# Designing a minibinder for Synaptotagmin-17

A tyrosine on a loop of Synaptotagmin-17 is the only aromatic residue at the site we study, among neighbours that include valines, leucines and arginines. Our starting binder is a helical protein of 86 residues.

Target sequence: MSGTWFKIFKLGELLLSLNYLPSAGRLNVDVIRAKQLLQTDVSQGSDPFVKIQLVHGLKLVKTKKTSFLRGTIDPFYNESFSFKVPQEELENASLVFTVFGHNMKSSNDFIGRIVIGQYSSGPSESNHWRRMLNTHRTAVEQWHSLRSRAECDRVSPASLEVT

Starting binder sequence: SKKSKKDEEEDEAILKKILAAFVAAPNASESQVRSVLIFYIITTQPSLKQLKKILRRVKRLAKKHGASRSLLAAIKIVKEAIKAKQ

The two are predicted to dock like this:
Amino acid sequence: MSGTWFKIFKLGELLLSLNYLPSAGRLNVDVIRAKQLLQTDVSQGSDPFVKIQLVHGLKLVKTKKTSFLRGTIDPFYNESFSFKVPQEELENASLVFTVFGHNMKSSNDFIGRIVIGQYSSGPSESNHWRRMLNTHRTAVEQWHSLRSRAECDRVSPASLEVT
Amino acid sequence: SKKSKKDEEEDEAILKKILAAFVAAPNASESQVRSVLIFYIITTQPSLKQLKKILRRVKRLAKKHGASRSLLAAIKIVKEAIKAKQ
Repeated sequence: MSGTWFKIFKLGELLLSLNYLPSAGRLNVDVIRAKQLLQTDVSQGSDPFVKIQLVHGLKLVKTKKTSFLRGTIDPFYNESFSFKVPQEELENASLVFTVFGHNMKSSNDFIGRIVIGQYSSGPSESNHWRRMLNTHRTAVEQWHSLRSRAECDRVSPASLEVT
Repeated sequence: SKKSKKDEEEDEAILKKILAAFVAAPNASESQVRSVLIFYIITTQPSLKQLKKILRRVKRLAKKHGASRSLLAAIKIVKEAIKAKQ
């Protein structure tokens, strides 16, 4: 198959809710569900979980994880996470969501990733962050398309020439 | 926390592309270089040992190709990442 065929290949979707409480300095993240997750090893099945990493600038501040759910590519988590993010630090905050397949025998299998915040993996993620910032005290819910490692790392001389 | 060999190979390939882009675009702003490198760092989470190796690579590229605006910015940002990891 040619390289163009890899673009038909979808890694899955992740449903997230974001809510910032300025008076409390709390960033609330709900990992609601995922759907159509790519199975990385058909013989072992898929036991997906989501890792959430809060970053201030380039510094990893906190890591949290959902439970893993056995034998599904359409997990329903409905798990809530609260991060301490003072309002003055909010503009430098990024959330890295990585979906893994849990593996008892070896390292976990990467399924897909998105980044939302100061650094966003794409326009949809940037839009969600902006809407959260502009929608005070009300959670904003949105689906996100998971991306591969290569899709998340925007790299070309052309991207450097635009400014 | 421990990456597979395949994951490490993919991360290395991406880093190689990033550094090649800085060489090919020597006058990128610090802001542009920063957004690319920070995105790489926050998504791949390199160890302190790996960051020190990256720093040596960028310094070597600066010596080989000249200490351009892009490569000097890259050195600065990798040094910041090392400090944040300590």

Nothing here is measured experimentally: all structures and effects on binding are computational predictions.

The binder's helix 1 runs past target R149, V155 and L160, while helix 2 lies against that tyrosine, Y119, and target V55, L58, V96 and V115. At each step, a script mutates the best design so far, the incumbent, and the variant is compared with it. Mutations always refer to the binder.

## Step 1: I42D

In the presence of I42D, predicted binding appears greatly diminished. I42, on helix 2, sits among target V55, L58, V96 and Y119; with aspartate, no reliable complex emerges. Burying a carboxylate there would probably strip away its water without supplying a compensating charge. We keep isoleucine.

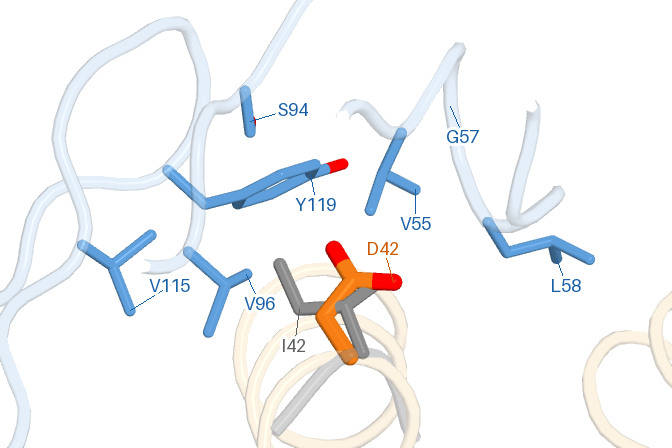
I42D overlaid on the earlier pose near target V55, L58, V96 and Y119, with the old side chain gray, the new one orange and target residues blue. These views use one predicted model apiece and draw its polar contacts as dashes; the text counts only contacts that most of the models share.

## Step 2: I42L

I42L is predicted to bind more loosely than the incumbent. Leucine retains target V55, V96 and Y119, but exchanges L58 for V115. Since the two side chains are equally large and similarly hydrophobic, we infer that this pocket is also sensitive to shape. Isoleucine stays.

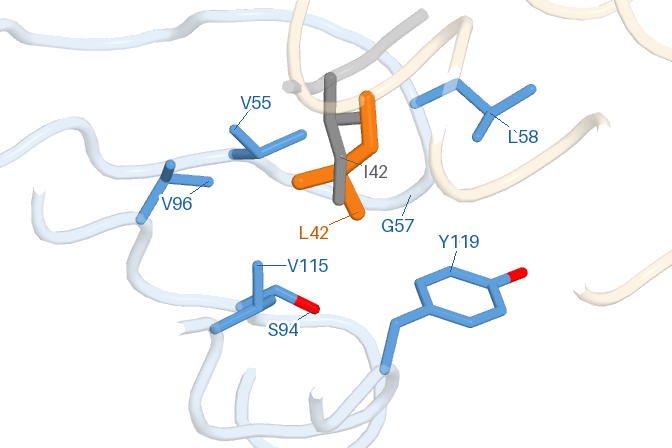
I42L among target V55, L58, V96, V115 and Y119.

## Step 3: E80W

Here is what E80W does to the binder: it raises predicted affinity. On helix 4, glutamate only grazes target L58, whereas tryptophan rests against it, plausibly shielding the leucine with its broad ring.

Elsewhere, binder K6 gains a salt bridge to target D109 and binder F39 reaches target Y119 and S120, while binder T43 loses its backbone hydrogen bond with target R113. W80 is carried forward.

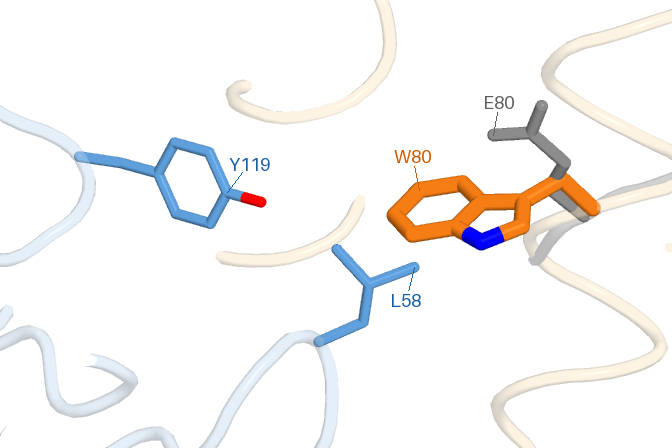
E80W near target L58 and Y119, with the old binder overlaid on the new pose.

## Step 4: V36H+I42T

If V36H+I42T goes ahead, the incumbent is expected to remain by far the better binder. On helix 2, V36 skims target D153, R154 and L160, and I42 contacts V55, L58 and Y119. The variant has no dependable placement. A smaller, polar threonine could underfill the pocket, consistent with the earlier results at 42, but the bulkier histidine may contribute too. Both are discarded.

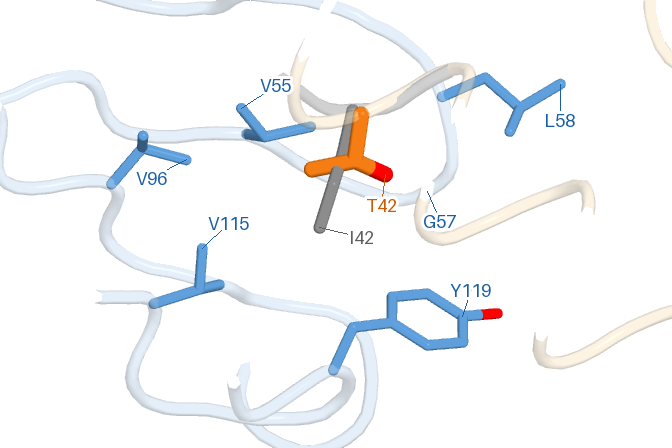
I42T beside target V55, L58, V96 and Y119.

## Step 5: V23A+Q45S

Following V23A+Q45S, computed affinity decreases sharply. Position 23, on helix 1, makes no lasting target contact as either residue. In the incumbent, loop residue Q45 lies against target L60 and hydrogen-bonds to the backbone of L58 and L60; serine merely brushes L60. Lost reach is a plausible cause, although V23A could affect the binder's own fold. We keep neither.

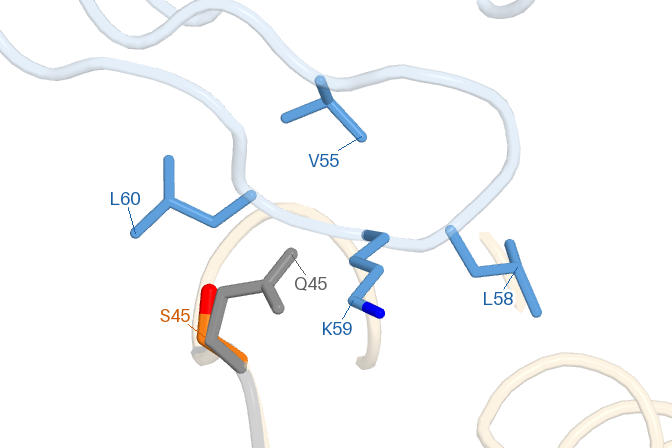
Q45S beside target L58, K59 and L60.

## Step 6: I14Y+F39Y

With I14Y+F39Y present, predicted binding appears enhanced. On helix 1, Y14 retains the isoleucine's contacts with target R149 and A150 but loses D153. On helix 2, Y39 keeps target V115 and S121, exchanges Y119 and S120 for C152 and V155, and hydrogen-bonds to S121.

Tyrosine adds a hydroxyl to phenylalanine's ring, which may suit a surface mixing valines and serines. We cannot divide the credit between the mutations, and both enter the incumbent.

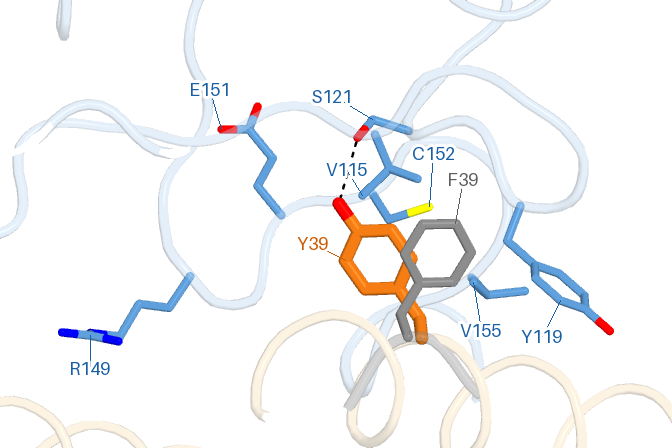
F39Y among target V115, S121, C152 and V155.

## Step 7: K16Q

K16Q is probably indistinguishable from the incumbent in modelled binding. Neither lysine nor glutamine at this helix 1 position holds a steady contact with the target, so the charge seems dispensable for the interface. A tie leaves the incumbent in place.

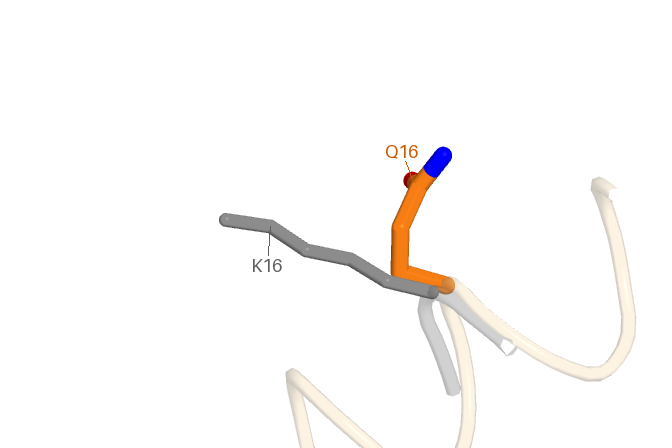
K16Q, with no target residue near enough to draw.

## Step 8: E10Y+F22H

The effect of E10Y+F22H is to lower predicted affinity greatly. On helix 1, E10 forms a salt bridge with target R149 and F22 leans on target L160. The model cannot place the variant with confidence. One mutation removes a complementary charge and the other puts a more polar ring beside a leucine; either or both could be responsible. Neither is retained.

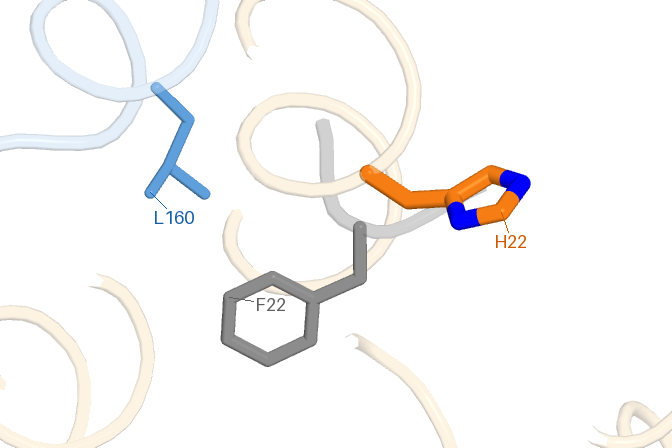
F22H near target L160, with the variant overlaid on the earlier pose.

## Step 9: Y14S+I38G

If Y14S+I38G goes ahead, the incumbent is predicted to be outperformed. Y14 lies against target R149 and A150, and I38, on helix 2, against target L58 and Y119. Their smaller replacements only skim these residues, with S14 also grazing target C152.

Binder D7 gains packing and a backbone hydrogen bond with target R149, though binder K3 now brings a like charge near that arginine. The salt bridges of binder K6 and E10 disappear, as does the contact between binder Y39 and target C152. Less bulk may let the helices settle differently, but the contacts do not clearly explain the gain. Both mutations are carried forward.

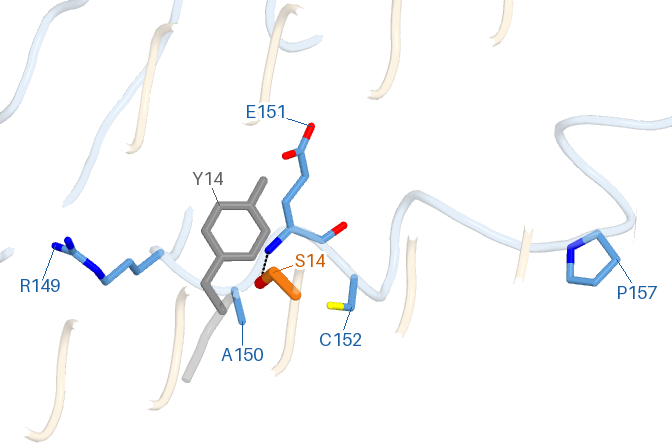
Y14S near target R149, A150 and C152.

## Step 10: D7N+A25S

Following D7N+A25S, predicted affinity is roughly maintained. On helix 1, neutral N7 still touches target R149 but lacks the aspartate's salt bridge and backbone hydrogen bond. In the loop, S25 keeps target L160 and loses P157. Meanwhile, binder K3 leaves R149 to pair with target D109, and binder A84 meets target K59, perhaps offsetting the losses. The incumbent stands.

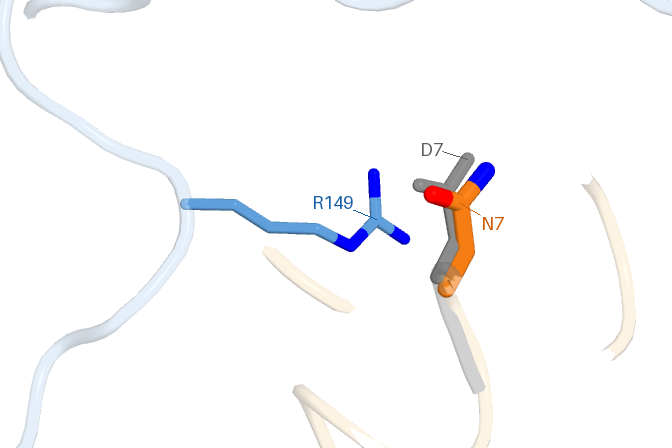
D7N beside target R149.

## Step 11: A28W+A81W

In the presence of A28W+A81W, modelled binding appears much diminished. Loop residue A28 only grazes target L160, as A81 on helix 4 does target L58. The tryptophans press against those leucines, and W28 also reaches target V155. However, binder F22, R34 and W80 lose target L160, Y119 and G57, respectively. The added bulk may displace established contacts, so we keep both alanines.

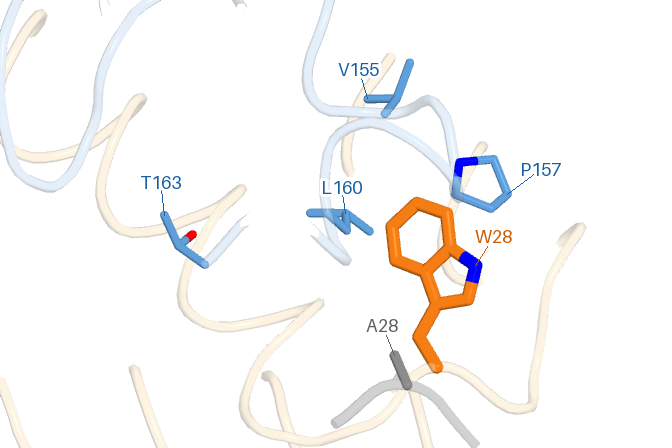
A28W near target V155, P157 and L160.

## Step 12: N27K+G38P

N27K+G38P is expected to bind less tightly than the incumbent. Loop position 27 has no stable target contact before or after. P38 meets target L58 and Y119 more fully than glycine does, but proline lacks a backbone amide hydrogen and may distort helix 2.

Other contacts shift: binder E10 regains its salt bridge to target R149, for example, while binder D7 loses its backbone hydrogen bond there and binder A25 leaves target L160. Proline is a suspect, though its effect is not isolated. Both mutations are dropped.

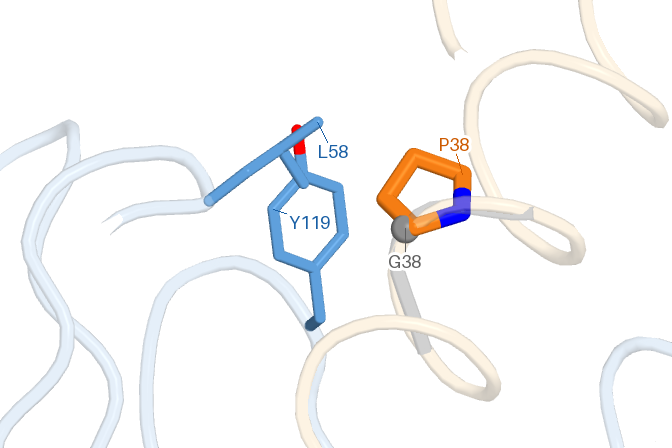
G38P beside target L58 and Y119.

## Step 13: N27D

Here is what N27D does: it leaves predicted affinity essentially unchanged. Like asparagine and lysine, aspartate finds no steady target partner from this loop, so its charge apparently has little to act on. We retain N27.

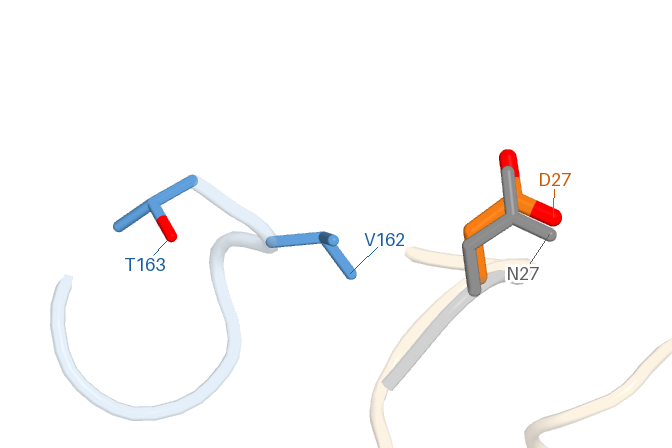
N27D with target V162 and T163.

## Step 14: I18L+I41E

If I18L+I41E goes ahead, the incumbent is predicted to be much the stronger binder. I18 on helix 1 contacts target V155, and I41 on helix 2 contacts target L58. The variant yields no trustworthy pose. A charge beside L58 seems the harsher change, but step 2 warns against assuming that leucine can replace isoleucine. Both isoleucines stay.

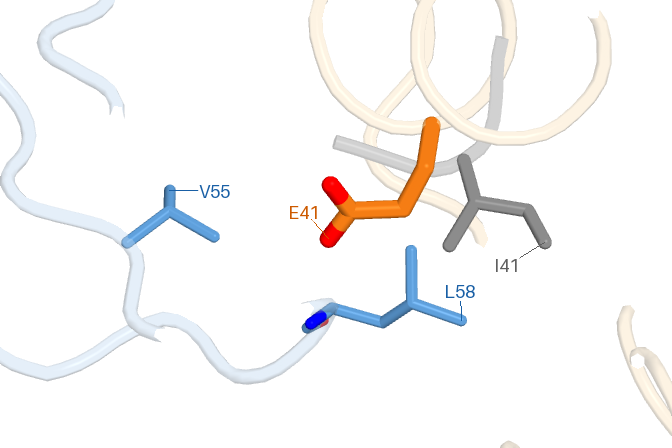
I41E near target V55 and L58, with the variant overlaid on the earlier pose.

## Step 15: K2R+Q32R

Following K2R+Q32R, computed affinity holds about level. Near the binder's N-terminus, R2 makes a backbone hydrogen bond with target S107, which lysine only brushes. On helix 2, R32 keeps the glutamine's contact with target L160, adds V162 and hydrogen-bonds to the backbone of S159. Such peripheral interactions may barely repay the cost of immobilizing long side chains. The incumbent is unchanged.

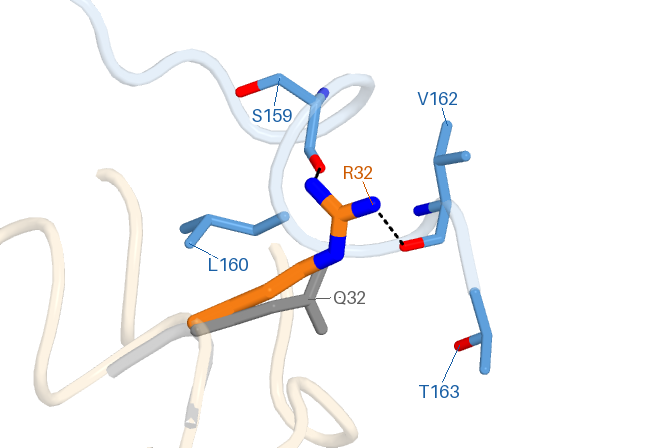
Q32R near target S159, L160 and V162.

## Step 16: N27H+A84E

With N27H+A84E present, predicted binding appears largely unaffected. Histidine, too, makes no persistent target contact from loop position 27. On helix 4, E84 lies against target K59, which alanine scarcely reaches, but the opposite charges form no salt bridge, perhaps explaining the tie. Neither mutation is adopted.

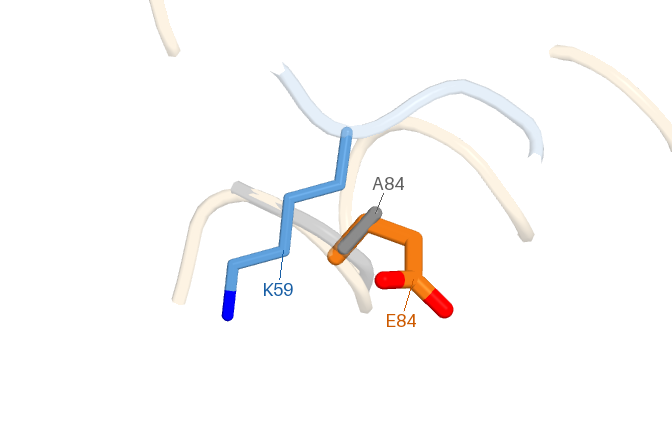
A84E beside target K59.

## What the predictions favor

The best design comes from step 9 and differs from the start by I14S+I38G+F39Y+E80W. It is predicted to bind far better than the starting design, through a confidently modelled interface.

Final binder sequence: SKKSKKDEEEDEASLKKILAAFVAAPNASESQVRSVLGYYIITTQPSLKQLKKILRRVKRLAKKHGASRSLLAAIKIVKWAIKAKQ

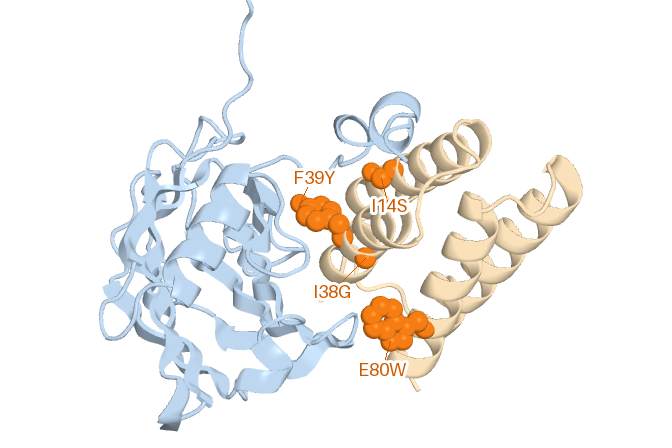
The final complex, with the target pale blue, the binder pale orange and side chains that differ from the start as orange spheres.

The predictions favor a well-fitted hydrophobic center: isoleucine at binder position 42, among target V55, L58, V96 and Y119, and tryptophan at 80, against target G57 and L58. These preferences rest on single mutations.

Evidence from paired mutations supports tyrosine at binder position 39, hydrogen-bonded to target S121, and small residues at 14 and 38. It also favors keeping binder I18, F22, I41 and Q45 against target V155, L160, L58 and L60, respectively. Acidic binder residues 7, 10 and 11 complement target R149, although the salt bridge from D7 appears replaceable. Positions 16 and 27 seem to contribute little.

The changes to avoid, on these predictions, are polar residues or even leucine at 42 and tryptophans at 28 and 81 together. Proline at 38, charge at 41, histidine at 22 and serine at 45 also deserve caution, though none is tested alone. Additional contact does not reliably improve predicted binding, so judge each mutation by its effect on the whole interface.